# Varying an antibody Fv against an HxlR-type helix-turn-helix protein

The target was a bacterial HTH hxlR-type domain-containing protein: MGMGENKLPQCGVERFLLLLDGPWATLLVRELLHGPRRFTELRETLAGISAHTLTHRLRRFEAHGLVTRTAYAETPPRVVYELTDLGRSLSDVLNAMNAWGETIPDDRLERL

The starting binder was an antibody Fv: VH: QVQLQESGPGLVKPSETLSLTCTVSGFSFKLAKIHWVRQAPGKGLEWLGVISSSGWTHYNTPFTSRLTISVDTSKNQFSLKLSSVTAADTAVYYCARERFDYFDHWGQGTLVTVSS VL: EIVLTQSPDFQSVTPKEKVTITCRASQSVYSNLHWYQQKPDQSPKLLIKHASNLASGIPSRFSGSGSGTDFTLTINSLEAEDAATYYCQQYLLYPFTFGQGTKLEIK

A model of the two together, with the target as the first chain:
């Protein structure tokens, strides 16, 4: 956690968290794993996400090379988000998270 | 008990619309995606499309103009409609639940024959 | 779309022998590959998830391996009840696709 010399973290988990910290980040990657999505489609599948939050996450993902944004010249313009190869390489990380989550009984989660 | 059961007419005339229902029980409707998969006699499995609990859909490319998948949450039912059918659409049609990124439960399947 | 090619299409096998079925993807699917078993007149049944994880209730003689483009399903000691058709399925990209199937018969 301390970067007293402004060096990047040496822990792989900390490096991961620089990219995928906070609510919605891993769920957004999960939704994009299966192909390109429009903004409105992502809002529909990520029920409860605000437009502000989704916009912020997509901008960060684009800035860090996890996502590309393509605007097609149509009327109205068609804007599509898609994972890069780096973004898609997270699929096995998400699979591991999913596999672990699968082992948690529903009643343990109901106490939240 | 998670259960999925397909139902619908077993015989459909060419050029008409094939209409099927998948009735589900034993799981939270909010957390599941339902897929439709078909299998022509003696052939392999062909993925048709998916619907989320919110009604978002994605269809396999050859079917985008003919296929409609929908959900009625009040009846715990998912529906498939395939328009303008031909003999090539003769198949066993399955609905399958996706949870945790795999198809963990399948219905028994229903045979639909397209014949004049 | 991602094409999955299984090998062989058909295999006649003696009980107790080791059986190997391969699935090759036209592009990397990482570990996003499942195996299903389908016995005659039955629905498909999940056998292996995420390339190598045994599904609940599946005998330990079944195993899966591979990542990227090359995947293998292994049955270490074939039982008569394993006569079935086996399909690989990728879930990385829509449209989800299946391999053409590998039919196993008992000699």

Binder residues are marked VH or VL and numbered sequentially along each chain, not by an antibody scheme. All structures and effects on binding were computed, and none was tested experimentally.

The site was largely helical. In the starting model, CDR-L3 gathered around target His34, and CDR-H2 lay against target Arg37, Glu41 and Thr45. CDR-L1 followed target residues from Arg88 to Asn95, while CDR-H3 reached target Arg30, Asn98 and Glu102.

Each mutant was made from, and compared with, the best design so far, called the template.

## CDR-L1 and the heavy-chain loops

The first mutant changed VH Ser53 to Asn and VL Asn32 to Ser. The serine had no consistent target contact, whereas the asparagine hydrogen-bonded to target Ser91 and Asn95. Taken together, the changes were predicted to disfavor binding strongly, and neither was kept. The complex could not be modeled reliably. Serine may have been too short to supply the VL Asn32 bonds, although the VH change could also have contributed.

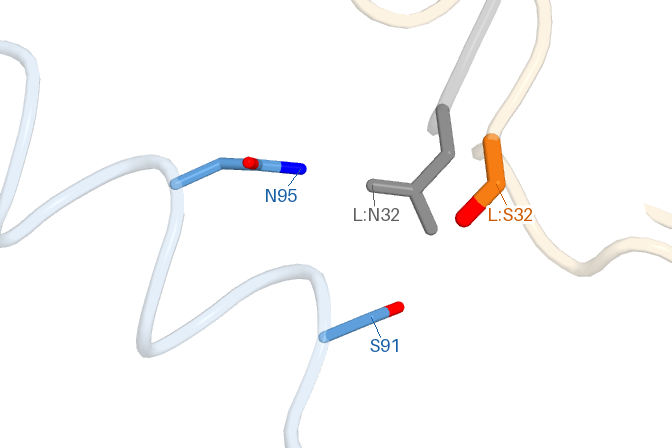
VL Asn32 to Ser beside target Ser91 and Asn95, with the old side chain gray, the new one orange and target residues blue. Throughout, dashed lines are the polar contacts of just the one model drawn; only those that persist from model to model count as bonds in the text.

Next came VH Ser54 to Gly with VH Glu98 to Asp. The old residues only grazed target Glu44 and Arg30, respectively. This mutant was predicted to bind more strongly than the template and replaced it. The glycine still grazed Glu44, and the aspartate had no steady partner. Elsewhere, VH Leu31 gained packing on target Leu46, VH Ser52 bonded to the target Glu44 backbone, and VH Asp101 bonded to target His34, while some other contacts lapsed. The smaller residues may have let the loops settle differently, but neither could be credited alone.

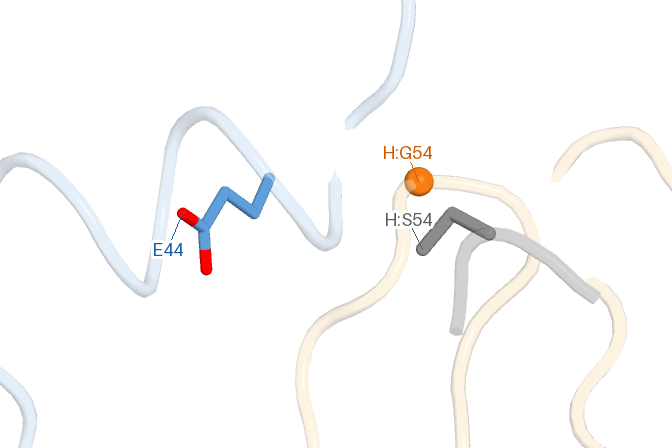
VH Ser54 to Gly beside target Glu44.

On this new template, VH Phe29 was changed to Leu and VH Ser52 to Ala. The phenylalanine made no lasting target contact; the serine held its bond to the target Glu44 backbone and rested on Thr45. Predicted affinity stood above that of the template, and both changes were carried forward. The leucine also made no lasting contact, the alanine kept the Thr45 packing, and VH Asp101 gained packing against target His34. The serine's bond therefore seemed dispensable, perhaps because an interface hydrogen bond often only repays the cost of removing water.

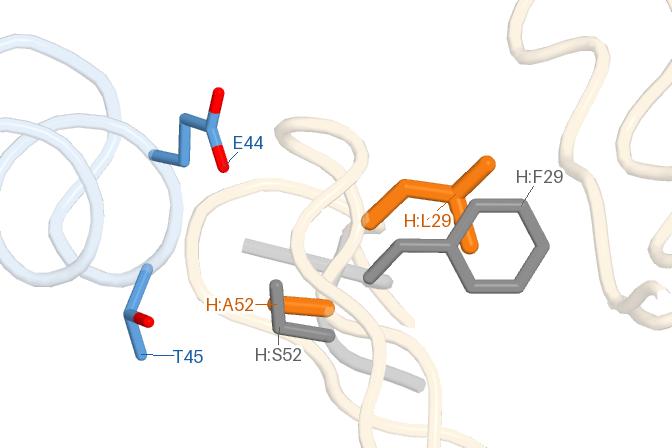
VH Ser52 to Ala and VH Phe29 to Leu, with target Glu44 and Thr45.

Changing VH Tyr102 to Phe removed the hydroxyl from a residue that hydrogen-bonded to target Glu102. The computed outcome was no real change in binding, so the tyrosine stayed. Phenylalanine only brushed target Asn98 and Glu102, suggesting that this bond, too, offered little net benefit.

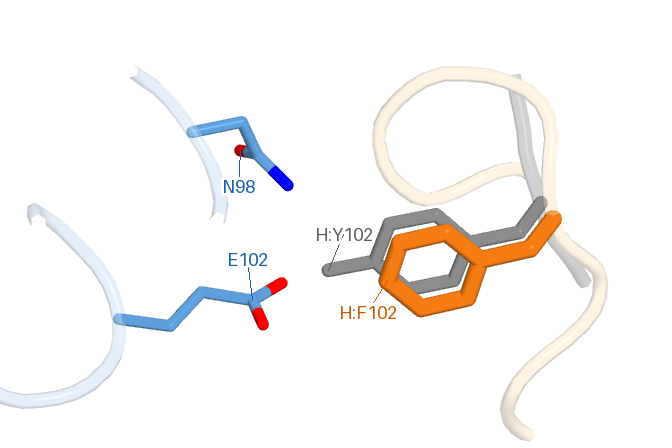
VH Tyr102 to Phe beside target Asn98 and Glu102.

## Around target Arg30, His34 and Thr45

Another mutant combined VH Gly54 to Tyr with VL Phe96 to Leu. The glycine had lightly touched target Glu44, and the phenylalanine had packed against target His34. As a pair, the changes appeared in the model to disfavor binding heavily and were dropped. The leucine lost steady contact with the target. The tyrosine lay on target Thr45, while VH Ala52 lost that contact and VH Leu31 left target Leu46. Crowding near Thr45, loss of the ring beside His34, or both could have been responsible.

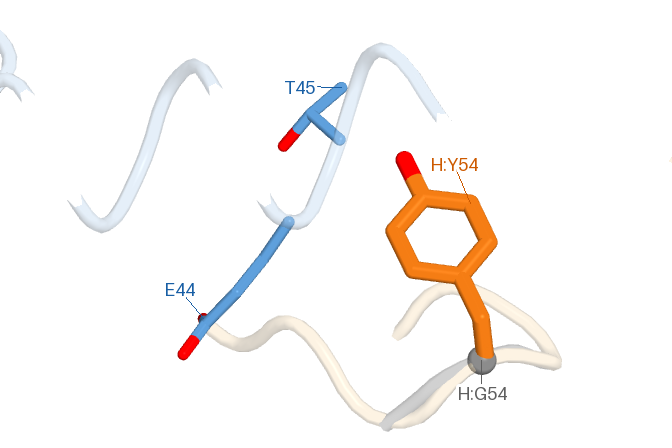
VH Gly54 to Tyr near target Glu44 and Thr45, with the old binder laid onto the new pose.

VH Lys30 to Leu was then paired with VH Phe100 to Arg. The lysine scarcely reached target Ala47, while the phenylalanine packed against target Arg30 and Asn98. The mutant was expected to bind far less strongly than the template and was set aside. No dependable pose emerged. An arginine beside target Arg30 would plausibly trade aromatic packing for charge repulsion, though its effect was not isolated.

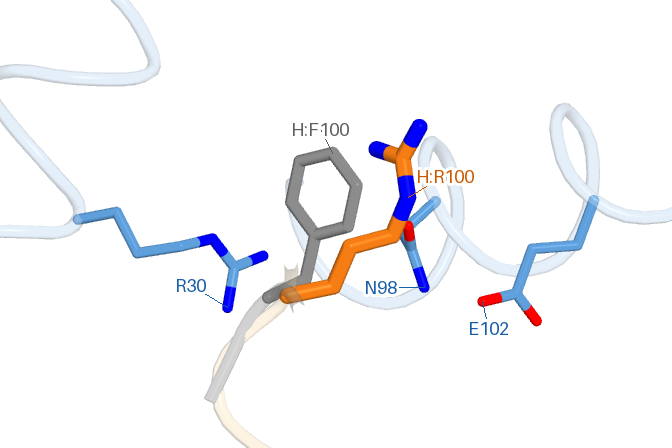
VH Phe100 to Arg near target Arg30, Asn98 and Glu102, with the mutant laid onto the template's pose.

The following mutant changed VH Lys30 to Met and VH Trp56 to Arg. In contrast to the lysine's glancing contact, the tryptophan spread across target Arg37, Glu41 and Glu44. Predicted affinity fell far below that of the template, which was retained. The binder's placement was too uncertain to assign contacts. Arginine might seem suited to the nearby glutamates, but it lacks the broad indole surface and would also face target Arg37.

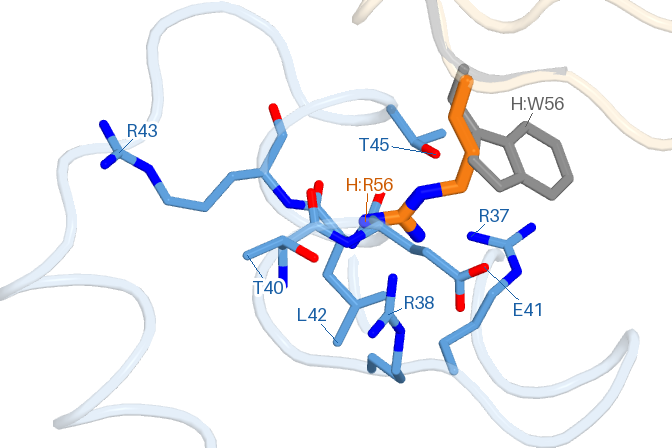
VH Trp56 to Arg laid onto the template's pose, among target residues including Arg37, Glu41 and Thr45.

VH Trp56 to Arg was also combined with VL Phe96 to Arg, replacing both the ring across target Arg37, Glu41 and Glu44 and the ring against target His34. The outcome was a large predicted loss of binding, again without a trustworthy pose, and the template stood. Lost aromatic packing was a reasonable explanation, but because the tryptophan was never changed alone, its share remained uncertain.

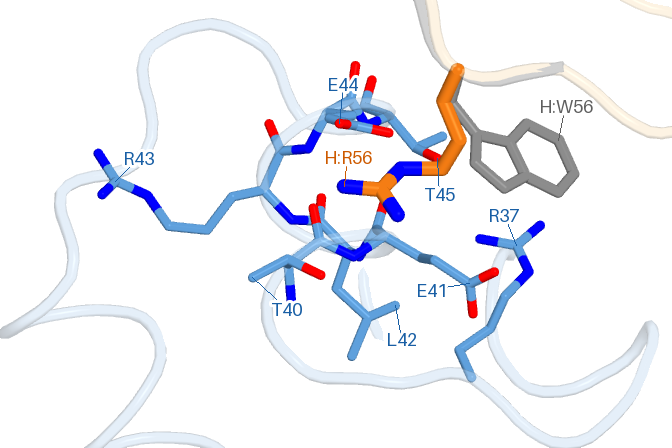
VH Trp56 to Arg in this mutant, laid onto the template's pose near target Arg37, Glu41, Glu44 and Thr45.

VH Leu31 to Ile came with VH Phe100 to Gln. The leucine had nestled against target Trp24, Leu46 and Ala47, and the phenylalanine against target Arg30 and Asn98. Together, the changes were predicted to disfavor binding sharply and were not kept. Isoleucine only skimmed target Thr45 and Ala47, glutamine kept Asn98 but lost Arg30, and VH Ala52 came off Thr45. Both replacements probably fitted less well, since isoleucine branches closer to the backbone and glutamine offers less nonpolar surface.

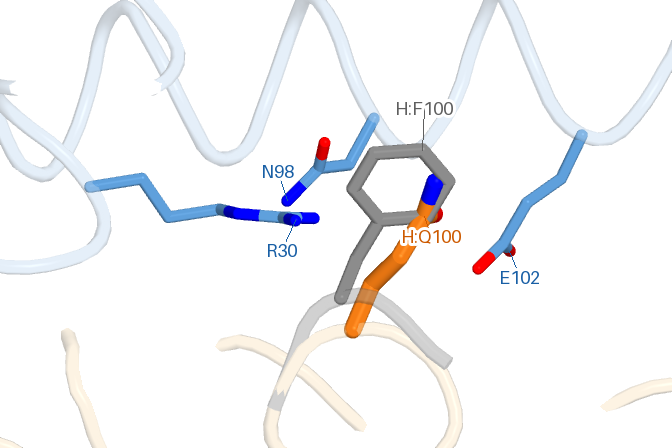
VH Phe100 to Gln beside target Arg30, Asn98 and Glu102.

VH Asp101 to Trp was tested with VL Phe96 to Thr. The aspartate formed a salt bridge with target Arg30 and a hydrogen bond with target His34, against which both old residues packed. The mutant was predicted to bind much less strongly than the template and was discarded. With no reliable pose, the reason could only be inferred: tryptophan put bulk in place of a complementary charge, and threonine removed a ring beside the histidine.

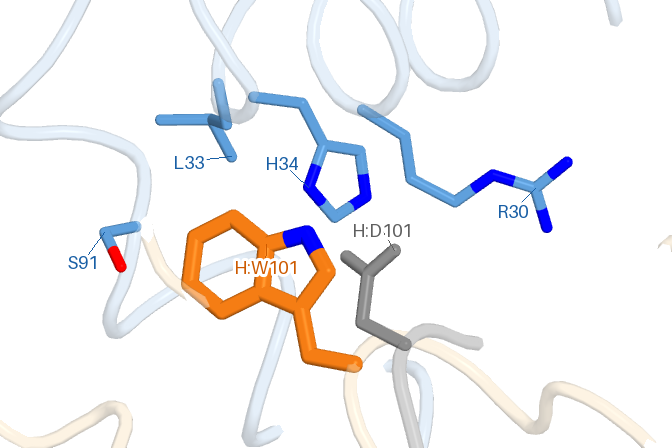
VH Asp101 to Trp beside target Arg30, Leu33, His34 and Ser91.

The next pair was VH Ala52 to Thr and VL Leu93 to Arg, at positions resting on target Thr45 and His34, respectively. Modeled affinity stood below that of the template, so neither change advanced. The arginine still lay against His34, but the threonine hardly met Thr45. A branched side chain may have fitted poorly there, or the added charge may have been unwelcome beside the histidine.

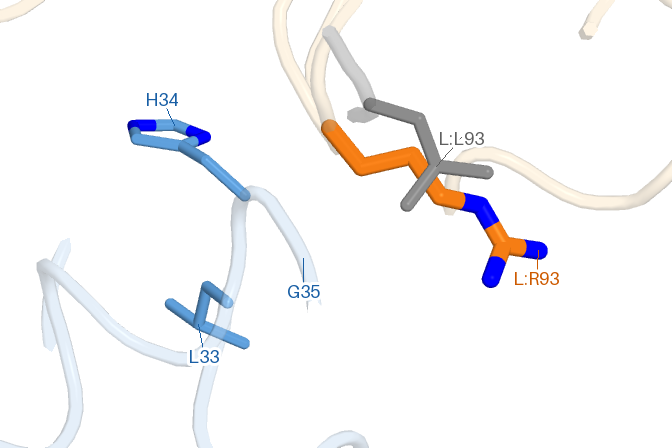
VL Leu93 to Arg beside target Leu33, His34 and Gly35.

VH Gly54, at the edge of target Glu44, was then changed to Glu alone. The result was a predicted loss of binding, and glycine stayed. The glutamate hydrogen-bonded to target Thr45 and packed against it, but VH Leu31, Ala52 and Trp56 lost their packing on target Leu46, Thr45 and Glu44, respectively. The first two losses echoed the tyrosine mutant, suggesting that a large side chain here made contacts at its neighbors' expense. Repulsion from target Glu44 may have added to the cost.

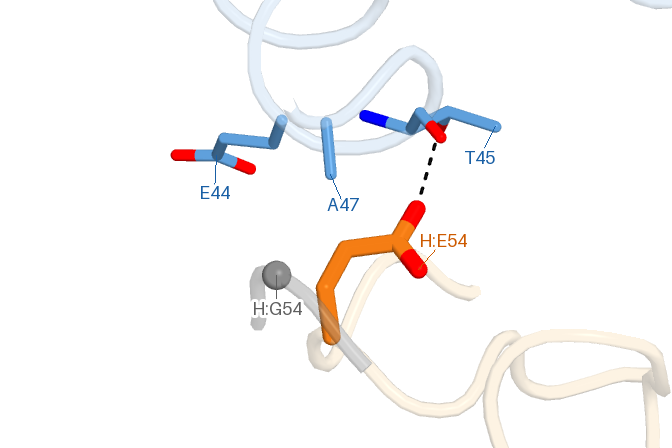
VH Gly54 to Glu beside target Glu44, Thr45 and Ala47.

## The light chain at target Asn95

VL Tyr91 to Gly altered a residue that hydrogen-bonded to target Asn95 and, through its backbone, to target His34. Taken on its own, the change was predicted to favor binding strongly, and the mutant became the template. Glycine made only faint contact with His34. However, VL Tyr30 now packed on target Ser91, the VL Ser31 backbone bonded to target Asp92, and VH Trp56 bonded to target Glu41. The local contacts did not explain the gain; removing the ring may have let the surrounding loops seat better.

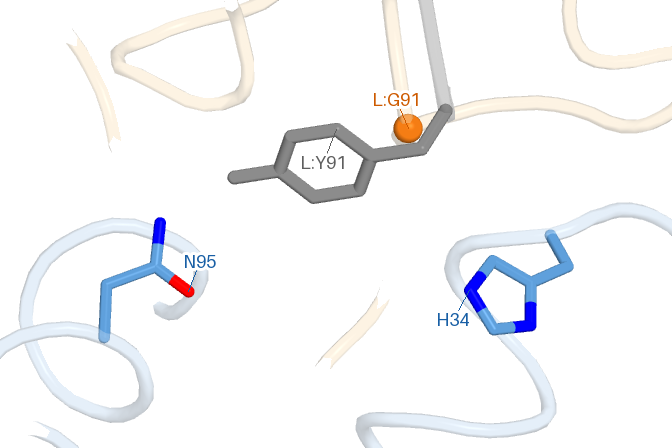
VL Tyr91 to Gly beside target His34 and Asn95.

VL Asn32, still hydrogen-bonded to target Ser91 and Asn95, was next changed to Tyr. This mutant was predicted to bind far less strongly than the template, so asparagine remained. Tyrosine leaned on Ser91 but made neither bond, and new CDR-H3 contacts, including a salt bridge from VH Arg99 to target Glu102, did not compensate. Consistent with the earlier serine mutant, the position seemed to need asparagine's particular reach and amide group.

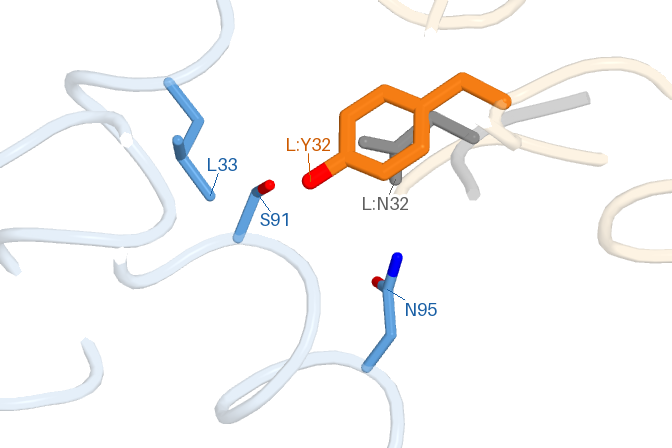
VL Asn32 to Tyr beside target Leu33, Ser91 and Asn95.

## CDR-H1 at target Leu46 and Ala47

VH Leu31 to His replaced a side chain that, in this template, packed against target Leu46 and Ala47. Predicted affinity stood below that of the template, and leucine was kept. Histidine rested on Ala47 and hydrogen-bonded to its backbone, but no longer packed on Leu46. Isoleucine had lost the same contact, suggesting that leucine's nonpolar fit mattered more than an added bond.

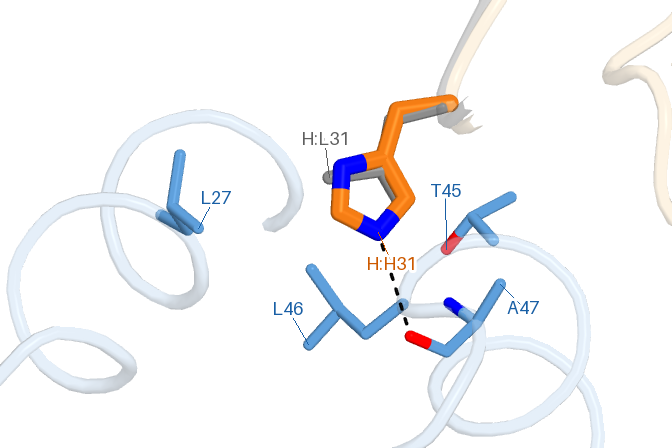
VH Leu31 to His beside target Leu27, Thr45, Leu46 and Ala47.

## The whole interface

The best design carried VH Phe29 to Leu, Ser52 to Ala, Ser54 to Gly and Glu98 to Asp, together with VL Tyr91 to Gly. It was predicted to bind far better than the starting Fv, with a confidently modeled interface.

Its sequence was: VH: QVQLQESGPGLVKPSETLSLTCTVSGFSLKLAKIHWVRQAPGKGLEWLGVIASGGWTHYNTPFTSRLTISVDTSKNQFSLKLSSVTAADTAVYYCARDRFDYFDHWGQGTLVTVSS VL: EIVLTQSPDFQSVTPKEKVTITCRASQSVYSNLHWYQQKPDQSPKLLIKHASNLASGIPSRFSGSGSGTDFTLTINSLEAEDAATYYCQQGLLYPFTFGQGTKLEIK

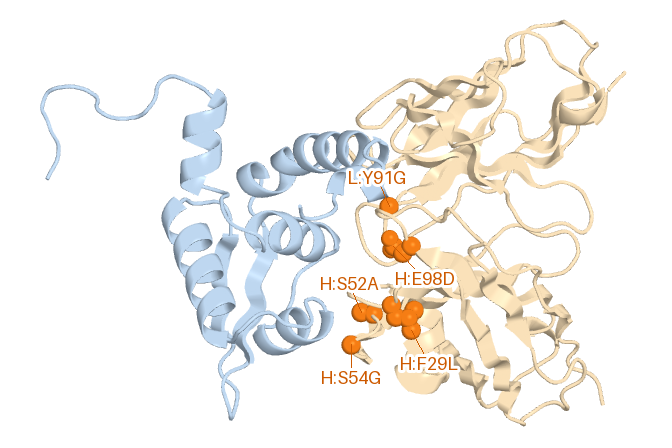
The final complex, with the target pale blue, the binder pale orange and side chains that differ from the start as orange spheres.

The predictions favored nonpolar packing from VH Leu31 on target Leu46 and Ala47, and aromatic rings at VH Trp56 across target Arg37, Glu41 and Glu44, at VH Phe100 against target Arg30, Leu94 and Asn98, and at VL Phe96 beside target His34. They also favored the amide of VL Asn32 at target Ser91 and Asn95, and acidic partners for target Arg30, supplied in the best design by VH Asp98 and Asp101. Support for the leucine and asparagine included single changes, whereas the rings and acids were tested only in paired changes.

Around these contacts, the models preferred small residues at VH 52 and 54 and, most clearly, glycine at VL 91. They disfavored bulk near target Thr45, arginine in place of packing residues, and new hydrogen bonds gained at the cost of existing nonpolar contacts.